Engineer: The target is the ribosomal subunit interface protein from Chloroflexales, possibly just one domain of it, and the binder is a nanobody.

Target: MRIQLSTDHTITAGAALAEQVDTIMLAGFAHFSALITRVDVRLSNVNGDKDADPGAKHCLIVVDLAGLPPIEVGDHASTLDQAIAGATKKMTHMLDSTLSRLHSHP

Starting nanobody: EVQLVESGGGLVQAGGSLRLFCAASGFSVSDYDMAWLRQAPGKRREWVALILKDGNTYYADSVKDRFTISRDNAKNTVSLQMNSLKPEDTAIYFCARIDDDYRVLWGQGTQVTVSS

The two are predicted to dock like this:
């Protein structure tokens, strides 16, 4: 699966952040790797570049699936790490539900 | 103290084999998802192999059927057996631990150089 990271202008997408995101998406979505063609991760500051507001960081994850509609989730948190982790957990739950339906045969 | 220390890197001829080790301290390797990644000169760090807590393994297409990740719970290590090595496998190899909150702990890396 191909992982793409994008950020808004208030967040610096250095090599360390990109490597962290790649590792997390791989670990979180490994069980679904045969179904996933692409993962898009978008990081942003909701209220500008200040840490004054809890929930100011946002992570959006879009997963393209082979032969199925894409899935999109997001999460807000006070840090990028928490926003990324929260969105990843939400996506893992949605992918688990999708896999359960595919294996559900009378 | 929680640490990962890689070892076993070195210089090897193309077609040769090498085994890397990742020694963990401060936690049990069986309780976490563990990975090997690599960084070639001038490139971003890329994933190579993953072993999940449940024992399932996954590999990058470029190393599939040549590399094997394994875990030794008694020695508290993760290893990477690398066979049929190519010059393109030349990189610094990193061990990583991923917890349930998706926090990543990195090792310091070990250099692997494959000569033609």
């Amino acid at each position: 699966m191909r992982i793409q990271l994008s950020t808004d202008h208030t967040i610096t997408a250095g090599a360390a952040l990109a490597e962290q995101v790649d590792t997390i998406m791989l670990a979180g979505f490994a069980h679904f790797s045969a179904l996933i063609t692409r993962v898009d991760v978008r990081l942003s500051n909701v209220n500008g570049d200040k840490d004054a507001d809890p929930g100011a960081k946002h992570c959006l994850i879009v997963v393209d699936l082979a032969g199925l509609p894409p899935i999109e989730v997001g999460d807000h948190a006070s840090t990028l790490d928490q926003a990324i982790a929260g969105a990843t957990k939400k996506m893992t739950h949605m992918l688990d539900s999708t896999l359960s339906r595919l294996h559900s045969h009378p | 103290e929680v640490q990962l220390v890689e070892s076993g890197g070195g210089l090897v001829q193309a077609g040769g084999s090498l085994r890397l080790f990742c020694a963990a301290s401060g936690f049990s390797v069986s309780d976490y998802d563990m990975a090997w990644l690599r960084q070639a000169p001038g490139k971003r760090r890329e994933w190579v192999a993953l072993i999940l807590k449940d024992g399932n393994t996954y590999y990058a297409d470029s190393v599939k059927d040549r590399f094997t990740i394994s875990r030794d719970n008694a020695k508290n290590t993760v290893s990477l057996q690398m066979n049929s090595l190519k010059p393109e496998d030349t990189a610094i190899y990193f061990c990583a631990r991923i917890d349930d909150d998706y926090r990543v702990l990195w090792g310091q890396g070990t250099q692997v150089t494959v000569s033609s």

How does it sit?

Analyst: All structures and outcomes here are computed, not measured. Numbered sequentially along each chain, the nanobody lies against a helical surface. Its CDR3 loop puts I98 on target T23 and A27, V104 on T23, and Y102 among I24, G28, A85, T88 and K89, while D101 forms a salt bridge with K89. In CDR2, L52, D54 and Y58 gather around target H31. Framework R45 pairs with target E19, and W47 rests on L26. This design is our initial template.

Engineer: What happens with D33Q, D54N and Y58F together?

Analyst: The variant ranks far worse. Binder D33 only grazes target A27, but D54 and Y58 both hydrogen-bond to H31. Removing one's charge and the other's hydroxyl may weaken that grip, though no reliable pose emerges to show it.

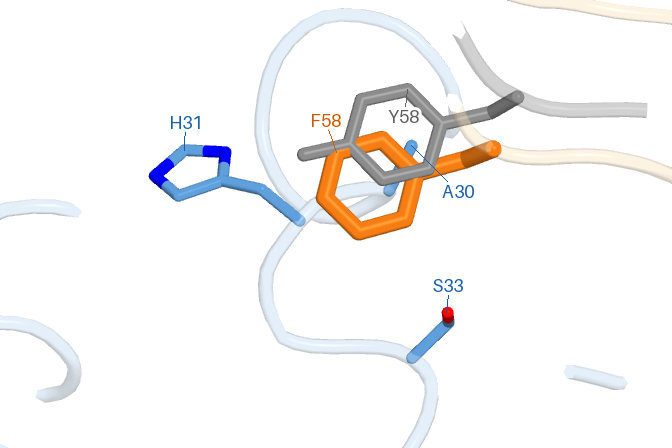
Y58F near target A30, H31 and S33, with the old side chain gray, the new one orange and target residues blue. Each close-up shows one of several predicted models, with close polar atoms joined by dashes; a bond that most other predictions lack is treated as absent in the text.

Engineer: And D54S, D100N and Y102L?

Analyst: Much worse, with no dependable placement. Binder D100 hardly reaches target K89, whereas D54 bonds to H31 and Y102 covers a broad patch. Shortening those two could be costly, but their effects can't be separated.

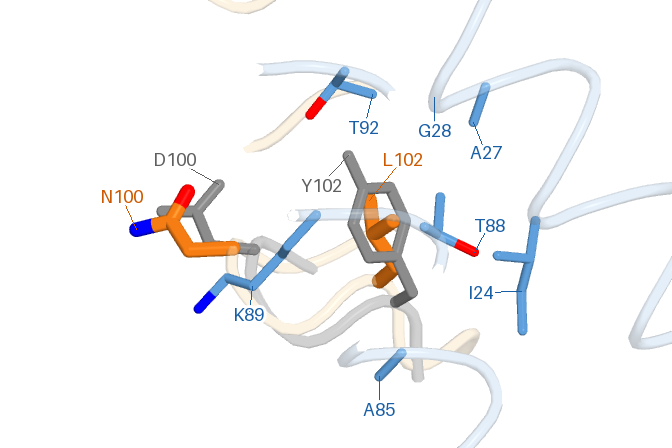
Y102L and D100N, with target residues including I24, G28 and K89.

Engineer: How about Y58F, I98L and Y102N?

Analyst: This also ranks far below the template, and its position is uncertain. It disturbs contacts with target H31, T23 and A27 while replacing a large ring with a small polar amide.

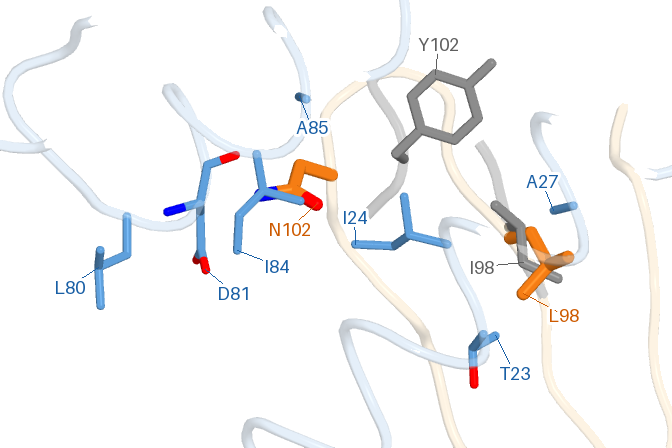
Y102N and I98L, laid onto the template's pose, near target T23, I24, A27 and A85.

Engineer: What does D100Y do alone?

Analyst: It ranks far worse, leaving no trustworthy pose. The aspartate's marginal contact with target K89 doesn't explain that. A bulky ring might crowd the interface or reshape CDR3.

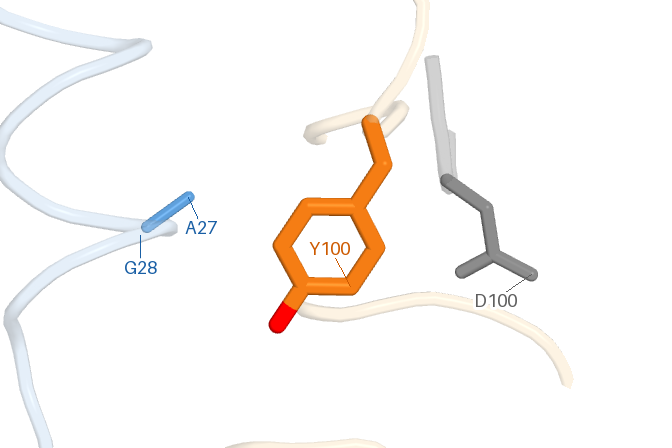
D100Y with target A27 and G28.

Engineer: And Y102L by itself?

Analyst: The ranking drops steeply, and the nanobody finds no convincing placement. Tyrosine spans two helical stretches of the target, from I24 and G28 across to A85, T88 and K89. Leucine is hydrophobic too, so I infer that the ring's reach or flat shape matters.

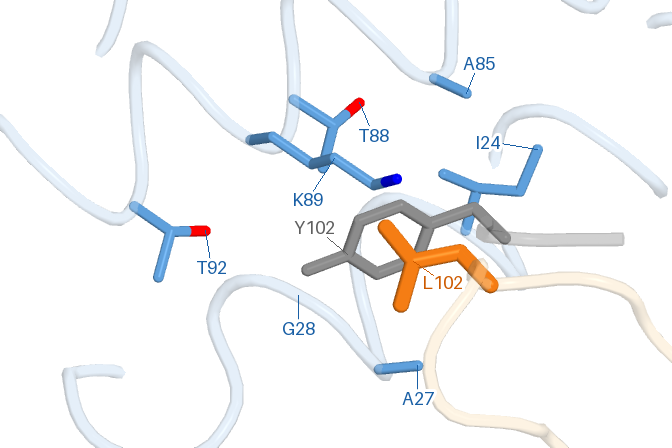
Y102L among target I24, G28, A85, T88 and K89.

Engineer: What about L50W in CDR2?

Analyst: Far worse again. The leucine sits just at the edge of contact with target L26, A27 and A30. Tryptophan may be too large for that gap, although the pose is too uncertain to confirm a clash.

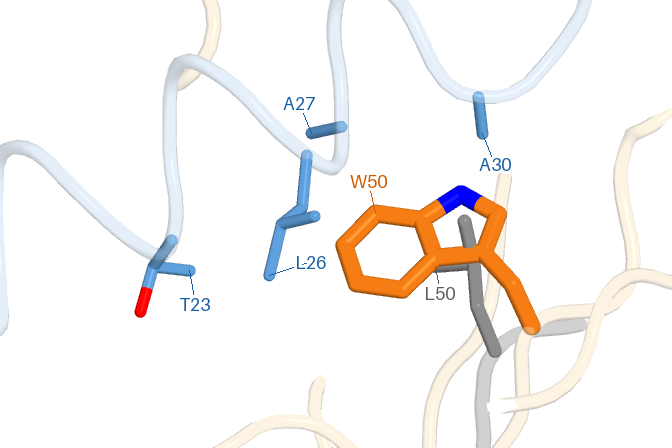
L50W beside target T23, L26, A27 and A30.

Engineer: Suppose we combine L50E, D54S and Y102D.

Analyst: That ranks much worse, without a settled pose. It puts acids at two largely nonpolar patches, where shedding water would be costly, and shortens a partner of target H31. Any of these could contribute.

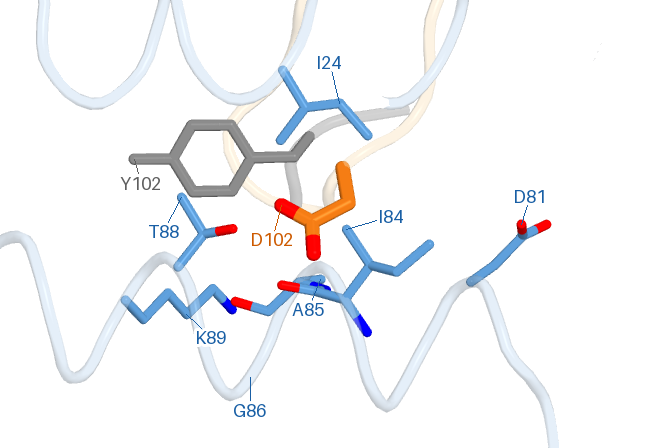
Y102D, laid onto the template's pose, near target I24, A85, T88 and K89.

Engineer: How does Y102T fare?

Analyst: It falls far behind, with no credible placement. Threonine keeps a hydroxyl but probably can't stretch from target I24 to K89. As with leucine, retaining one feature of tyrosine isn't enough.

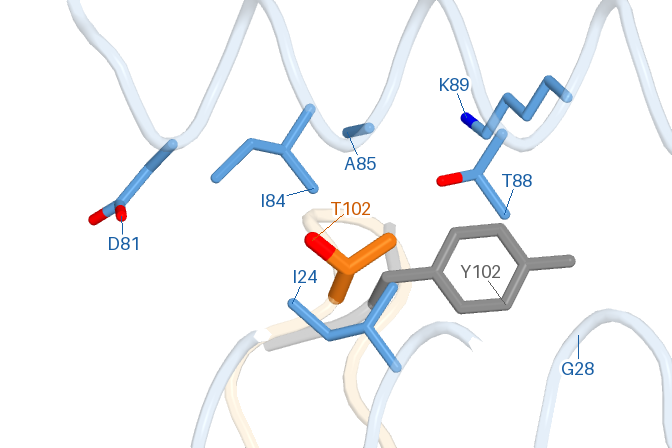
Y102T with target I24, G28, A85, T88 and K89.

Engineer: What comes of N56D, Y58F and D100S?

Analyst: This variant ranks far better and becomes the template. Binder N56 only brushes target H31, but D56 presses against it and forms a hydrogen bond. F58 gives up the tyrosine's bond to H31 while lying against both A30 and H31. S100, like the aspartate, scarcely meets K89.

A carboxylate is a good acceptor for a histidine NH, so D56 may take over the hydroxyl's job, though no change is isolated. Y58F also appears in two much poorer variants, so it neither guarantees nor prevents a gain.

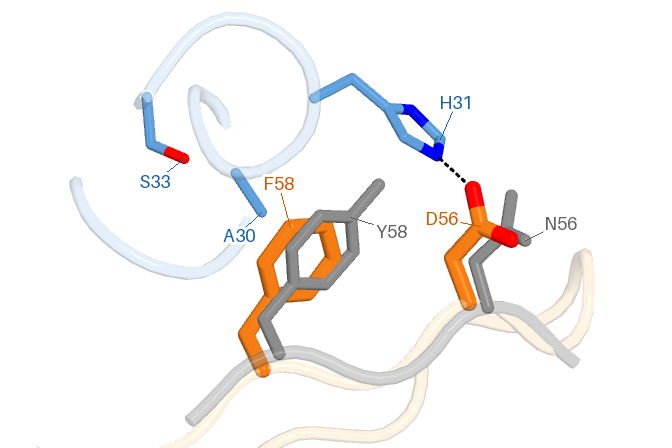
Y58F and N56D around target A30, H31 and S33.

Engineer: From there, what about L50K, D101A and Y102L?

Analyst: They rank far worse, and the pose becomes unreliable. Binder L50, now resting on target A27, turns into a charged residue, and alanine can't keep D101's salt bridge to K89. Y102L is already damaging alone in the starting design, so this says little about the other two.

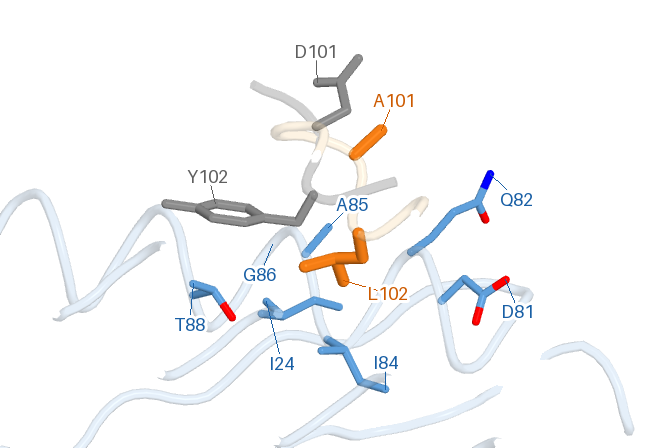
Y102L and D101A, laid onto the template's pose, near target I24, A85 and T88.

Engineer: And L52F, F58L and D101N?

Analyst: The result is much worse, with no clear placement. Binder L52 and F58 both cover target A30 and H31, and swapping their side chains may spoil the fit. Asparagine also removes the charge that pairs with K89.

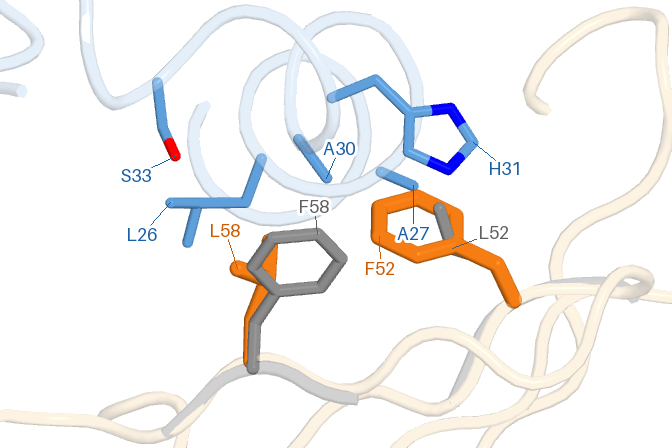
L52F and F58L, laid onto the template's pose, near target A27, A30 and H31.

Engineer: What does Y32S do in CDR1?

Analyst: It ranks better, so the template now carries it too. Neither tyrosine nor serine keeps steady contact with the target here. Binder V104 gains a contact with target I24, which could reflect a shift in the loops, but the contacts don't establish a cause.

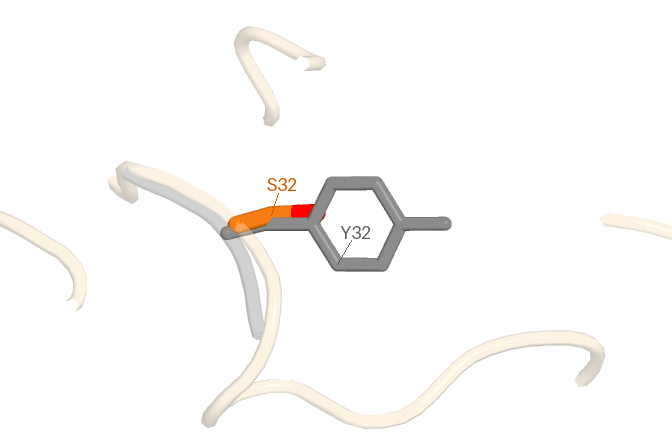
Y32S, with no target residue close enough to be drawn.

Engineer: How about V104Y?

Analyst: It ranks far worse. Tyrosine keeps valine's contacts with target T23 and I24, extends to Q20 and E19, and hydrogen-bonds to E19. However, binder R45 loses its backbone hydrogen bond to E19, and W106 loses contact with T23. The larger side chain seems to make its contacts at the framework's expense.

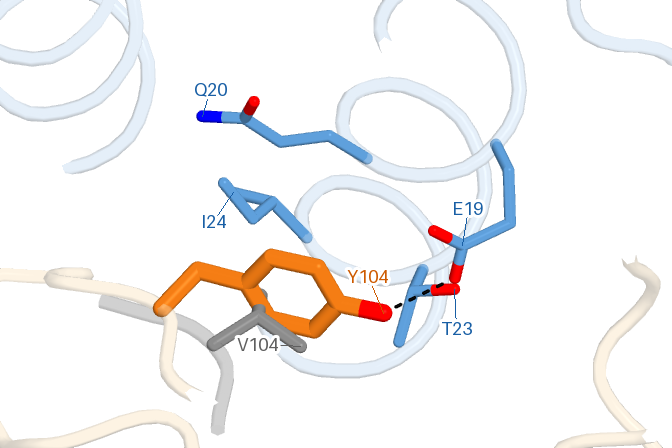
V104Y with target E19, Q20, T23 and I24.

Engineer: And I98L on its own?

Analyst: That ranks far below the template, with no reliable pose. Isoleucine lies against target T23 and A27. Leucine is the same size but branches farther from the backbone, suggesting that exact shape matters for the contact or the loop's conformation.

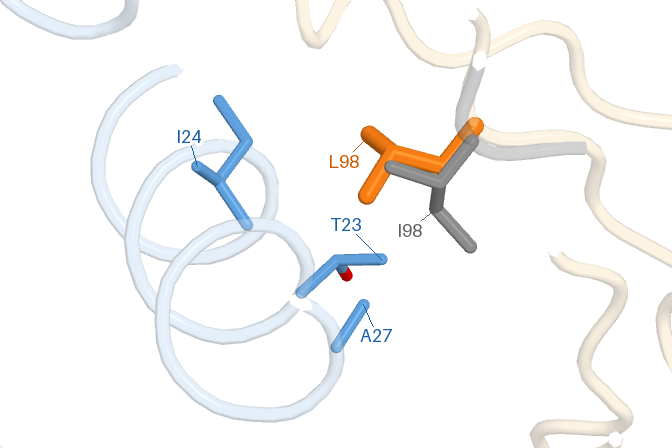
I98L against target T23, I24 and A27.

Engineer: What happens with L52I, F58I and D101Y?

Analyst: The variant ranks much worse and can't be placed with confidence. It reshapes both hydrophobic side chains over target A30 and H31 and removes the acid facing K89, leaving several possible causes.

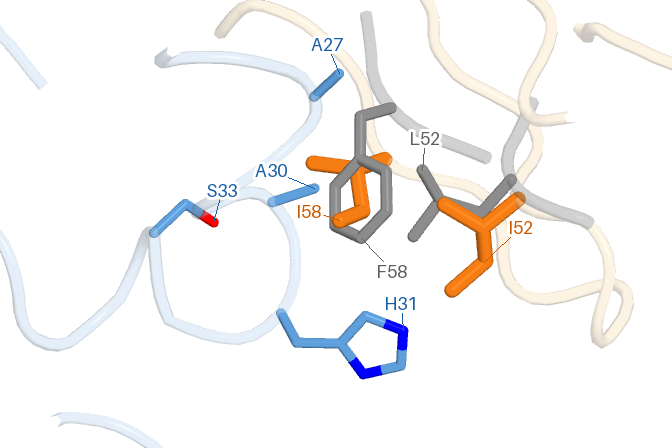
F58I and L52I near target A27, A30, H31 and S33.

Engineer: And L50R, L52F and Y102S?

Analyst: Far worse, with the pose again unresolved. Arginine brings bulk and charge toward target A27, phenylalanine enlarges the residue over A30 and H31, and serine removes the ring spanning I24 to K89. That last loss fits the other results at binder position 102, but isn't isolated here.

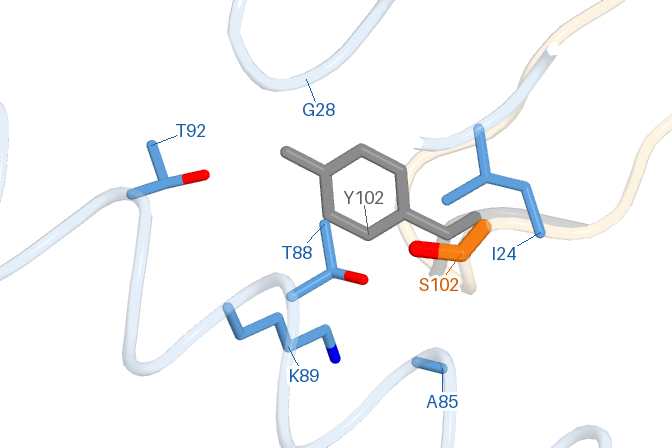
Y102S, laid onto the template's pose, near target I24, G28, A85, T88 and K89.

Engineer: Which design comes out best overall?

Analyst: The one carrying Y32S, N56D, Y58F and D100S. It ranks far better than the start, and its predicted interface is moderately confident.

Final nanobody: EVQLVESGGGLVQAGGSLRLFCAASGFSVSDSDMAWLRQAPGKRREWVALILKDGDTFYADSVKDRFTISRDNAKNTVSLQMNSLKPEDTAIYFCARIDSDYRVLWGQGTQVTVSS

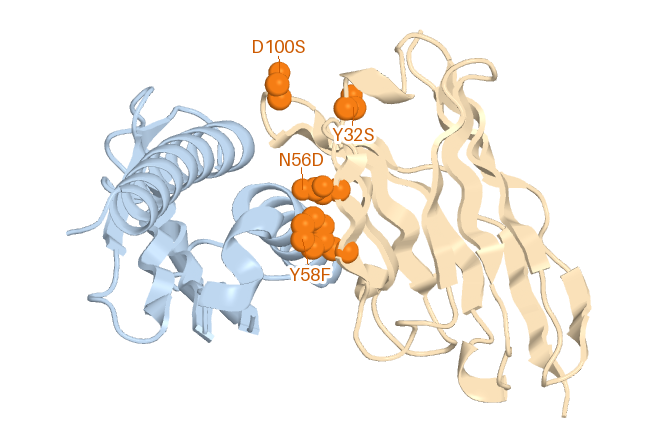
The final complex, with the target pale blue, the binder pale orange and side chains that differ from the start as orange spheres.

Engineer: So what does this target want from a binder?

Analyst: The predictions favor closely fitted hydrophobic side chains along its helical face, with polar partners around them. Single changes support keeping the binder's Y102 ring across target I24, G28, A85, T88 and K89, isoleucine at 98 over T23 and A27, compact valine at 104, and leucine over tryptophan at 50.

At target H31, the favored arrangement has binder D54 and D56 making hydrogen bonds, with L52 and F58 alongside. Binder D101 pairs with target K89, R45 with E19 and R44 with D22, while W47 covers L26 and W106 meets T23. These roles rest on modelled contacts and, for some, combined changes. Serines at 32 and 100 are favored despite little or no contact.

The predictions argue against smaller residues at 102, leucine at 98, large aromatics at 50, 100 or 104, and new contacts that displace those the framework already makes.